The target is bis(5'-nucleosyl)-tetraphosphatase [asymmetrical] from a Candidatus Jorgensenbacteria bacterium.

Target sequence: MQPSQHIKRQRSAGFILYRTVREGVLFLLLFHSGKYWNFPKGKIENEKENVWDTAIREIEEETGLTKQSLYFRRGFKTTEQYTFTERKQKITKHVTYFLAESKKTNIIISPREHRGYGWFTYREAIGFLKHKNARRNLKEAYDFIQKTGVRRRQDGSARERHHVRKSGAAHKPSTRPPSSRQRA

Starting binder sequence: MDEKIEKIIKKVVKKFKGRGDEKELLKIARRLFSFYKDEKMKDPKVLTEFLEEQIENYFKNMEEQ

Folding the sequences together gives this model.
């Protein structure tokens, strides 16, 4: 007879948040009471709340940033998963992160779970994120931002970016060939 | 920033002399302190341990890249 195994599932959702400054982008990290930096996230508390709505709610609760202060990067999503045991119960956590640009710098942390926050460069954030999963999630977000905002050399190159959203939305697609320079 | 806090920050950053740019590390350490809201962080030993741990993690993660 096989022993019965029952694994509980917990789902969380949050955002990788960034600001654009003259020198590049800065990422928001919150310092958790457990003495680690991470992205704002929270548990999905009922099955009727979808992942997106949870992430939006958690941003407001953990940072004070509202939906109106964000530019959502809807083409991006990254996930992580891990399992742990609590009182002989196996629990699998699944975390989904979306990406958004903040119009605002000011953060109002929730002191119940976090003791501080910071806006960090990519290199700084990679340096402070202890867990490999968080560093991988950030790298994926950074790469996405760079691909969609890559600066181009003017040597006949074209901007290949498209805004494909609203019916009737105006935009100027570029037809010039791309410049293949690495961004520094 | 309190003069006592700044002295602690400078002392910690000097422990990492030769591993990175000192001006950059000072900015990072000041930022870490300025964003941490716990009153216990003003205790010199608590602040020192926090900064040393964060800066050490920073360099370890950079070496893994």
């Amino acid at each position: 007879m096989q022993p019965s195994q029952h694994i509980k599932r917990q789902r969380s959702a949050g955002f990788i948040l960034y600001r654009t400054v003259r020198e590049g982008v800065l990422f928001l990290l919150l310092f958790h009471s457990g003495k680690y930096w991470n992205f704002p996230k929270g548990k999905i508390e009922n099955e009727k709340e979808n992942v997106w709505d949870t992430a939006i709610r958690e941003i407001e609760e953990e940072t004070g940033l509202t939906k109106q202060s964000l530019y959502f990067r809807r083409g991006f999503k990254t996930t992580e998963q891990y399992t742990f045991t609590e009182r002989k119960q196996k629990i699998t956590k699944h975390v989904t992160y979306f990406l958004a640009e903040s119009k605002k710098t000011n953060i109002i942390i929730s002191p119940r779970e976090h003791r501080g926050y910071g806006w960090f460069t990519y290199r700084e954030a990679i340096g402070f994120l202890k867990h490999k999963n968080a560093r991988r999630n950030l790298k994926e977000a950074y790469d996405f931002i760079q691909k969609t905002g890559v600066r181009r050399r003017q040597d006949g190159s074209a901007r290949e970016r498209h805004h494909v959203r609203k019916s009737g939305a105006a935009h100027k697609p570029s037809t010039r060939p791309p410049s293949s320079r690495q961004r520094a | 920033m309190d003069e006592k806090i700044e002295k602690i920050i400078k002392k910690v950053v000097k422990k990492f002399k030769g591993r990175g740019d000192e001006k950059e590390l000072l900015k990072i350490a000041r930022r870490l302190f300025s964003f941490y809201k716990d009153e216990k962080m003003k205790d010199p030993k608590v602040l020192t341990e926090f900064l040393e741990e964060q800066i050490e993690n920073y360099f370890k993660n950079m070496e893994e890249q």

All structures here, and all gains, losses and neutral effects, are computational estimates rather than measurements.

The first variant makes Leu32Pro, Phe35Leu and Phe50Leu in the starting binder, our initial template. Leu32, in helix 2, packs against the target's Trp37, Phe120 and Phe128. Phe35, in the following loop, lies on target Tyr117 and Gly118 and pairs backbones with Tyr117, while Phe50, in helix 3, meets target Phe31. The predicted verdict is destabilizing for binding. No reliable pose emerges, perhaps because proline distorts the helix as two aromatic contacts are trimmed.

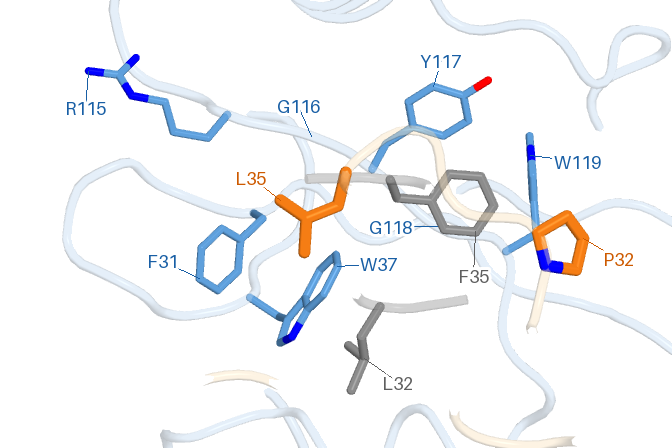
Phe35Leu and Leu32Pro near target Trp37 and Tyr117, with old side chains gray, new ones orange and target residues blue. These views use one predicted model apiece and draw its polar contacts as dashes; a bond that most other predictions lack is treated as absent in the text.

Next come Leu32Lys, Asn61Leu and Met62Ile. In helix 3, Asn61 hydrogen-bonds to the target's Arg135 and the backbone of Ile126, Gly127 and Leu129, while Met62 rests on target Arg123 and Ile126. The computed binding call is a large loss. The binder cannot be placed with confidence. Lysine would put a charge among aromatic rings, and leucine cannot make asparagine's side-chain hydrogen bonds.

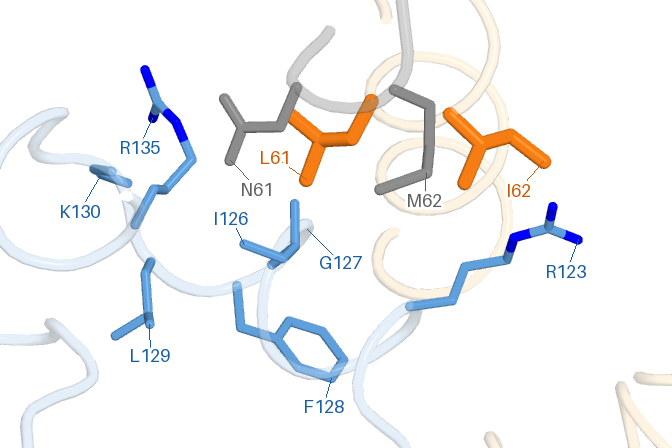
Asn61Leu and Met62Ile beside target Arg123, Ile126 and Arg135.

Another variant combines Arg31Ser, Leu32His, Tyr36Arg and Phe50Pro. The binder's Arg31 touches target Phe120 and forms a salt bridge with Glu124, and its Tyr36 packs on target Phe31 and Arg115. Modelled with the target, this is seemingly a much weaker binder. Its pose is unresolved, and the suspects include a forfeited salt bridge, polar groups replacing hydrophobic ones and a proline inside helix 3.

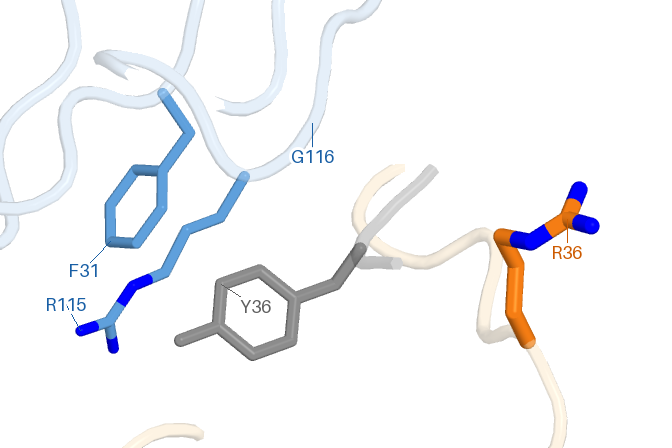
Tyr36Arg, laid onto the template's pose, near target Phe31 and Arg115.

Arg31Tyr and Leu32Phe place rings at the helix 2 positions facing the target's Glu124 and its Trp37, Phe120 and Phe128. In the modelled complex, the variant binds far less favorably than the template. No convincing arrangement is found. Tyrosine cannot keep the salt bridge, and phenylalanine, though hydrophobic, may fit poorly where leucine sits.

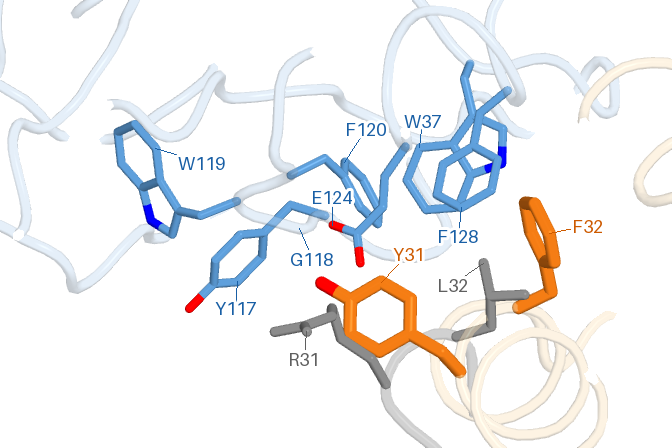
Arg31Tyr and Leu32Phe with target Trp37, Phe120, Glu124 and Phe128.

Lys37Val comes paired with Gln54Tyr. The binder's Lys37 lies against target Arg115 and pairs backbones with it, while Gln54, in helix 3, hydrogen-bonds to target Trp37 and touches Phe128. Predicted affinity falls sharply. The pose is uncertain, but tyrosine may be unable to reproduce glutamine's hydrogen bond, and branched valine could alter the loop.

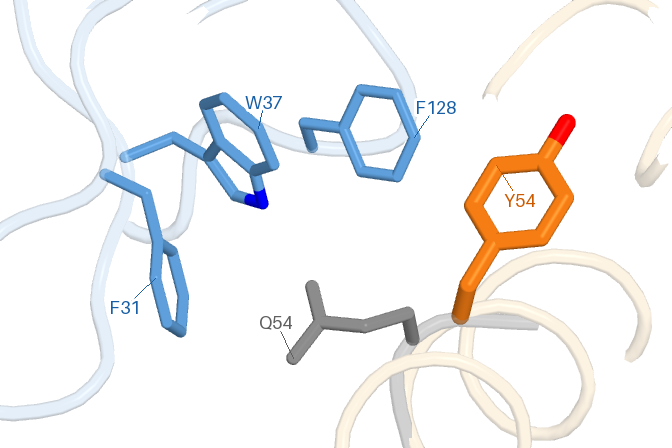
Gln54Tyr beside target Phe31, Trp37 and Phe128.

Now consider Tyr36Lys, Tyr58Asp and Asn61Glu. Tyr58 covers the target's Glu124, Gly127 and Phe128 and makes a backbone hydrogen bond with Gly127, one turn from Asn61 and its polar contacts. The computed complex is much weaker. No dependable pose remains. Plausibly, aspartate trades broad packing for repulsion from Glu124, glutamate cannot donate hydrogen bonds to backbone carbonyls, and lysine is unwelcome near target Arg115.

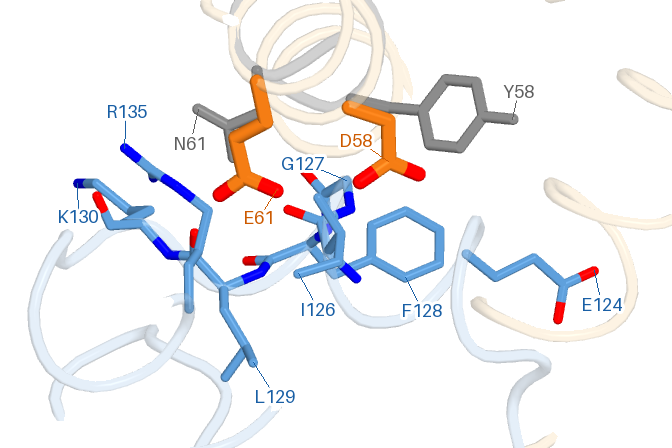
Asn61Glu and Tyr58Asp, laid onto the template's pose, near target Glu124, Gly127 and Arg135.

Ile28Val, Phe35Lys and Tyr36Trp follow. Ile28, in helix 2, touches target Glu124 and Phe128, and the two loop rings span target Phe31 and Arg115 to Gly118. The predicted verdict is roughly neutral, and the template stays. Valine keeps isoleucine's partners. Lys35 still packs on Tyr117 but loses the backbone bond and Gly118, while Trp36 adds Gly116. These changes may offset each other, and position 35 apparently need not be aromatic.

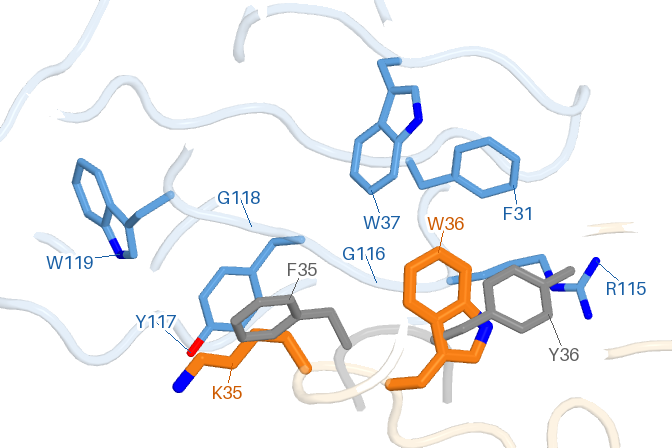
Tyr36Trp and Phe35Lys near target Phe31, Arg115, Gly116 and Tyr117.

The next variant has Arg31Tyr, Phe35Trp and Asn57His. Arg31 and Phe35 hold target Glu124 and Tyr117, respectively, whereas Asn57, in helix 3, only grazes target Gly127 and Lys130. The computed call is a loss. Tyr31 bonds to the backbone of target Trp119, Trp35 reaches Phe120, His57 engages Phe128, Leu129 and Lys130, and the binder's Tyr58 bonds to Arg123. These additions seem not to repay the loss of the Glu124 salt bridge and the backbone bonds to Tyr117 and Gly127.

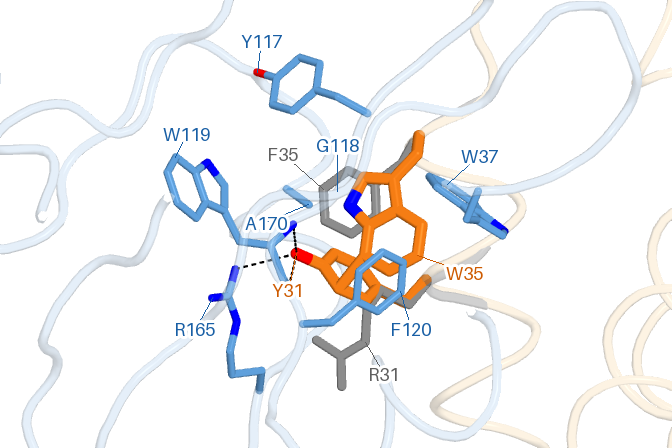
Phe35Trp and Arg31Tyr, with the old binder laid onto the new pose, near target Tyr117, Trp119 and Phe120.

Arg31His, Leu32Phe and Phe35Tyr alter the residues that meet the target's Glu124, its aromatic cluster and Tyr117. In the model, this looks like a far weaker binder. It has no trustworthy pose. As in the earlier Leu32Phe variant, the salt-bridging arginine is removed too, so their effects cannot be separated.

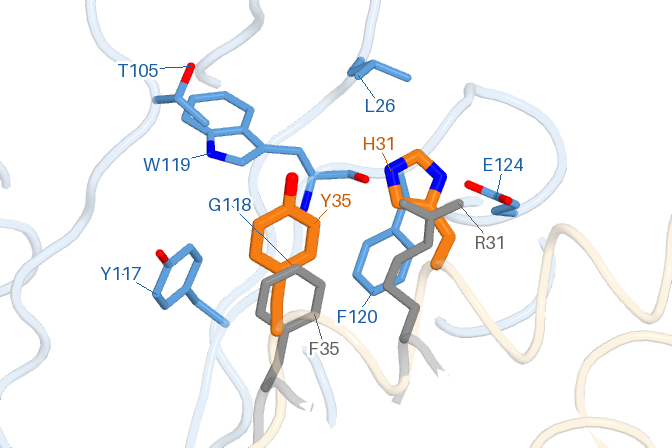
Phe35Tyr and Arg31His beside target Tyr117, Phe120 and Glu124.

Phe35Tyr, Tyr36Met and Lys37Asp rework the loop that runs along target Tyr117, Phe31 and Arg115. This variant is predicted to bind far more favorably, and all three mutations enter the template. Tyr35 keeps the backbone pairing, reaches target Phe120 and bonds to the backbone of Trp119. Met36 packs on target Phe31 and Trp37, and Asp37 retains the backbone bond to Arg115. Elsewhere, the binder's Tyr58 bonds to Arg123, and its Arg31 leaves Phe120. Flexible methionine may nestle better between the rings, and an acid probably suits Arg115 better than lysine does, though no mutation is isolated.

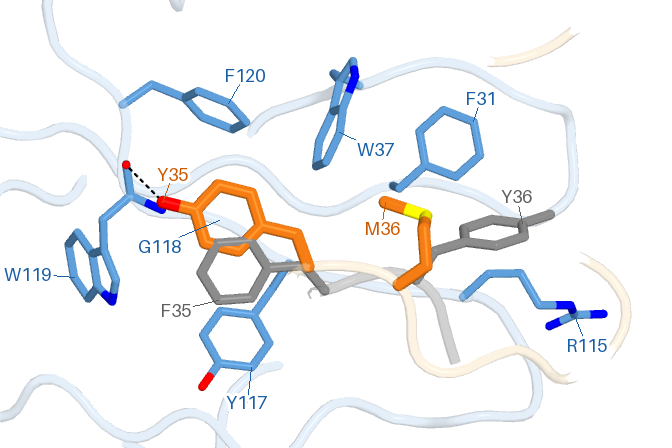
Phe35Tyr and Tyr36Met among target Phe31, Trp37, Tyr117 and Trp119.

Phe50Ser, Gln54Leu and Asn57Gln change helix 3, where Phe50 meets target Phe31, Gln54 bonds to target Trp37 and Asn57 brushes Gly127. Expected affinity drops steeply. Ser50 has no lasting contact, Leu54 and Gln57 only skim the target, and Tyr58 loses its bond to Arg123. Removing both a packing ring and a hydrogen bond probably loosens the helix's hold.

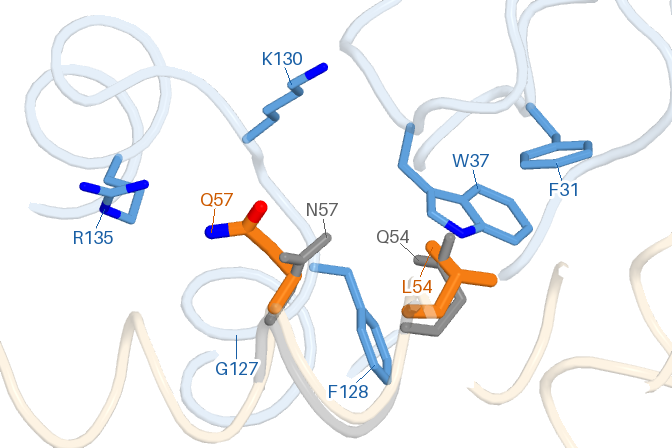
Gln54Leu and Asn57Gln near target Trp37, Gly127 and Phe128.

Leu32Val, Tyr35Trp, Asp37Thr and Phe50Arg replace two hydrophobic contacts and the two residues pairing backbones with target Tyr117 and Arg115. The modelled complex is far weaker. The binder adopts a different pose: Val32 disengages, Trp35 takes over target Trp37, Phe120 and Phe128, and Thr37 and Arg50 turn to Glu124, with Arg50 also bonding to Trp119. This arrangement seems a poor substitute for the original loop pairing.

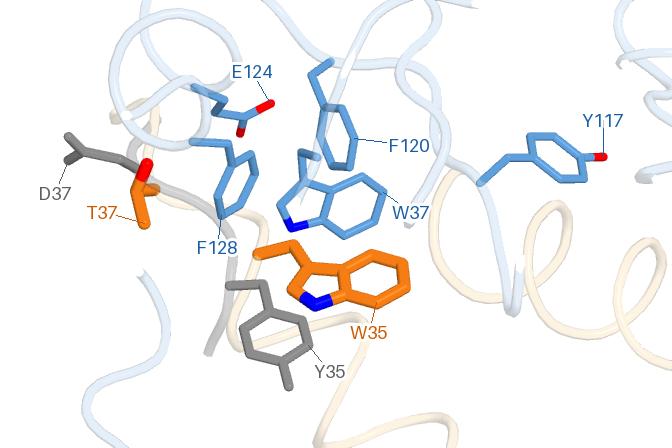
Tyr35Trp and Asp37Thr, with the old binder laid onto the new pose, near target Trp37, Phe120 and Glu124.

Glu24Ser, in helix 2, and Ile55Phe, in helix 3, change residues that make no persistent contact with the target. The predicted verdict is stabilizing for binding, and both join the template. Neither new residue touches the target steadily, so the contacts do not explain the gain. An effect on the binder's own packing is possible.

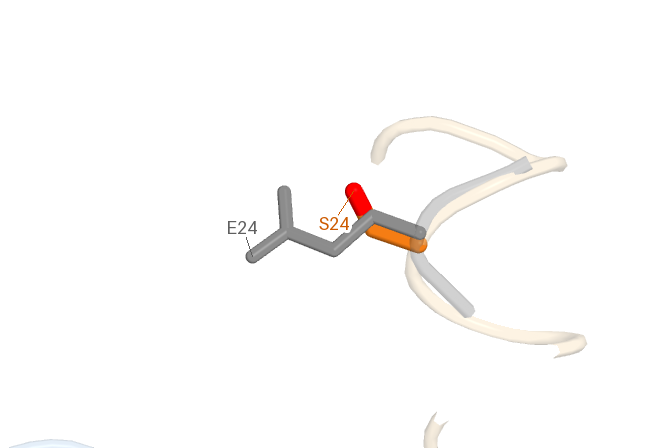
Glu24Ser, with no target residue close enough to draw.

Leu32Phe, Asp37Glu and Phe50His act on Leu32's contact with the target's aromatic cluster, Asp37's bond to Arg115 and Phe50's contact with target Phe31. The computed call is a heavy loss. Glu37 keeps its bond and reaches Ile109, and His50 still meets Phe31. However, Phe32 retains only target Trp37, and Tyr35 loses its bonds to Tyr117 and Trp119. With Arg31 intact this time, a poor fit at position 32 that displaces the loop looks more likely.

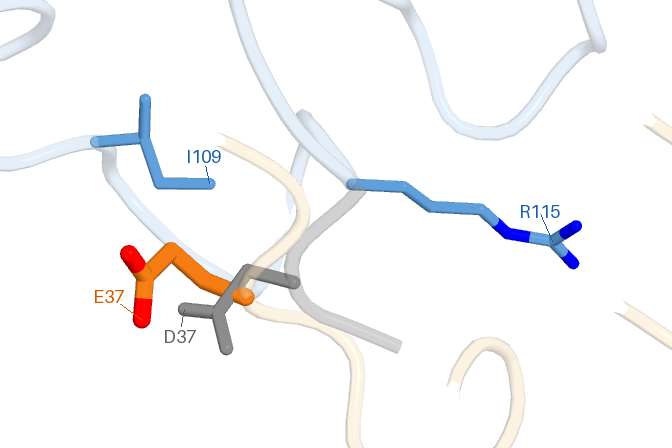
Asp37Glu beside target Ile109 and Arg115.

Asp2Ser, near the binder's N terminus, and Glu22Val, in helix 2, remove acids that have no stable target contact. As modelled, the variant appears to bind much more weakly. The new residues also stay off the target, yet Tyr35 loses target Trp37, Phe120 and its bond to Trp119, while Ile28 and Met36 pick up Glu124 and Gly116. The effect seems indirect, and its cause is unclear.

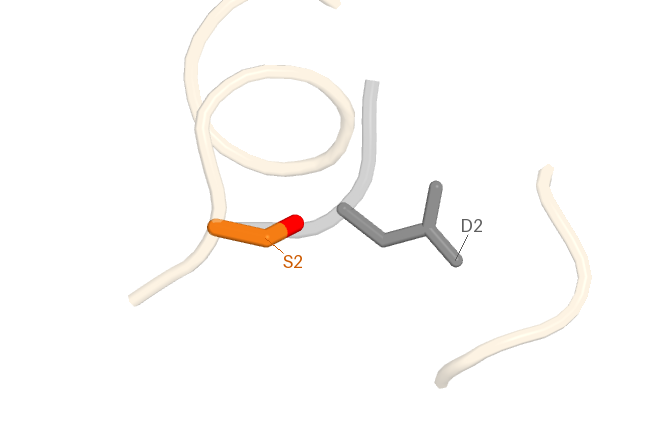
Asp2Ser, with no target residue near enough to show.

Ile28Ala, Arg30Glu, Ser34Glu and Tyr35Arg come together. In this template Ile28 touches target Phe128, Arg30 and Ser34 have no regular partners, and Tyr35 contacts target Trp37 and Tyr117 through Phe120. The variant is computed to bind more favorably and becomes the template. Arg35 keeps the backbone pairing and packing with Tyr117 and adds hydrogen bonds to Tyr117 and Asn106. Ala28 touches Glu124, while the binder's Arg31 and Phe55 now pack on Phe120 and Phe128, respectively. Arginine's reach may help, as may the room left by alanine. The glutamates stay off the target, and the credit cannot be divided.

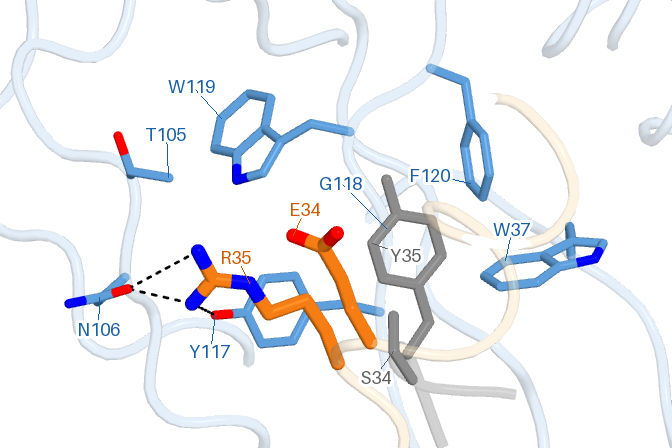
Tyr35Arg and Ser34Glu near target Asn106, Tyr117 and Phe120.

Ala28Phe, Leu32Ile and Arg35Glu alter the contacts with the target's Glu124, its aromatic cluster, and Asn106 and Tyr117. Predicted affinity declines greatly. No credible pose is obtained. Phenylalanine may crowd the interface, isoleucine branches closer to the backbone than leucine, and glutamate cannot donate arginine's hydrogen bonds.

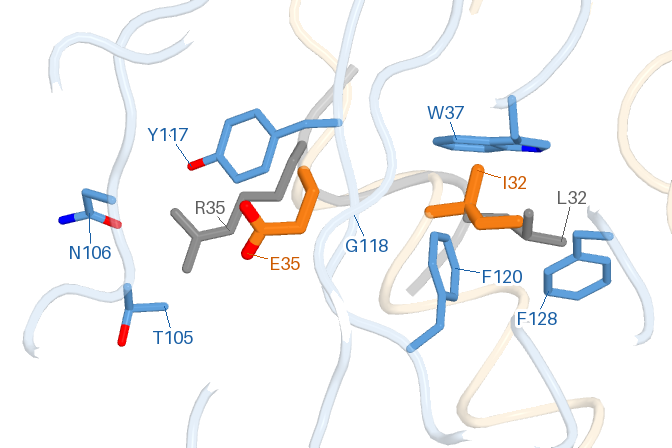
Arg35Glu and Leu32Ile, laid onto the template's pose, near target Trp37, Asn106 and Tyr117.

Leu32Tyr, Gln54Arg and Phe55Trp enlarge three residues that touch target Phe128, two of which also meet target Trp37. The complex is predicted to be much weaker. Its geometry is undetermined, but overfilling the space around those rings is a reasonable explanation.

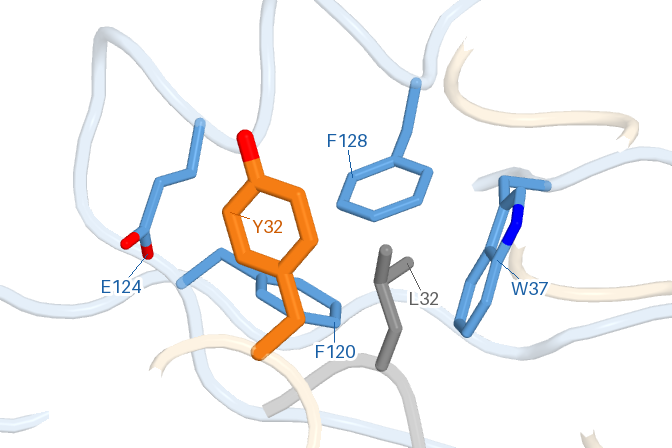
Leu32Tyr beside target Trp37, Phe120 and Phe128.

The best design is therefore the template carrying Glu24Ser, Ile28Ala, Arg30Glu, Ser34Glu, Phe35Arg, Tyr36Met, Lys37Asp and Ile55Phe. It is predicted to bind far better than the start, with a confidently modelled interface.

Final binder sequence: MDEKIEKIIKKVVKKFKGRGDEKSLLKAAERLFERMDDEKMKDPKVLTEFLEEQFENYFKNMEEQ

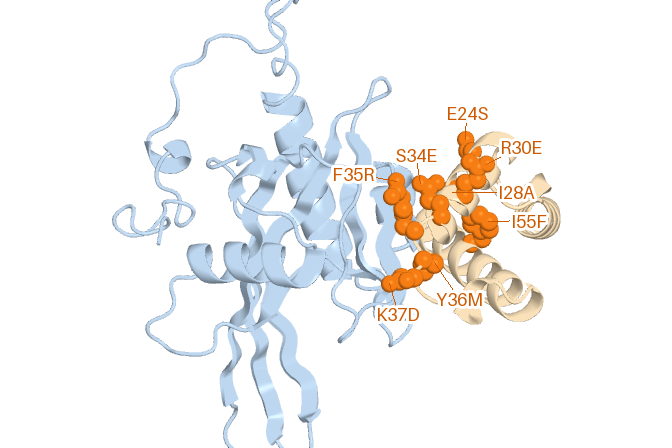
The final complex, with the target pale blue, the binder pale orange and side chains that differ from the start as orange spheres.

The predictions favor a binder that covers the target's aromatic patch of Phe31, Trp37, Phe120 and Phe128 with well-fitted hydrophobic side chains. In this binder those are Leu32, Met36, Phe50 and Phe55, with Gln54 hydrogen-bonding to target Trp37. Every variant replacing Leu32, Phe50 or Gln54 fares worse, although each also carries other mutations. Position 28 can be small.

Around that patch, the models favor polar anchors. The binder's loop should pair backbones with target Tyr117 and Arg115, using a long hydrogen-bond donor such as arginine or tyrosine at position 35 and aspartates at 37 and 38, the latter forming a salt bridge with Arg115. The binder's Arg31 answers target Glu124. Along helix 3, Tyr58 and Met62 pack around target Arg123 to Phe128, Asn57 and Asn61 bond to the target's backbone, and Glu64 pairs with Arg135.

The predictions discourage helix prolines, rings or charges at position 32, positive charge at 36, and extra bulk at 54. They also caution against treating residues outside the interface as free to change, or trading backbone pairing and a salt bridge for more surface contact.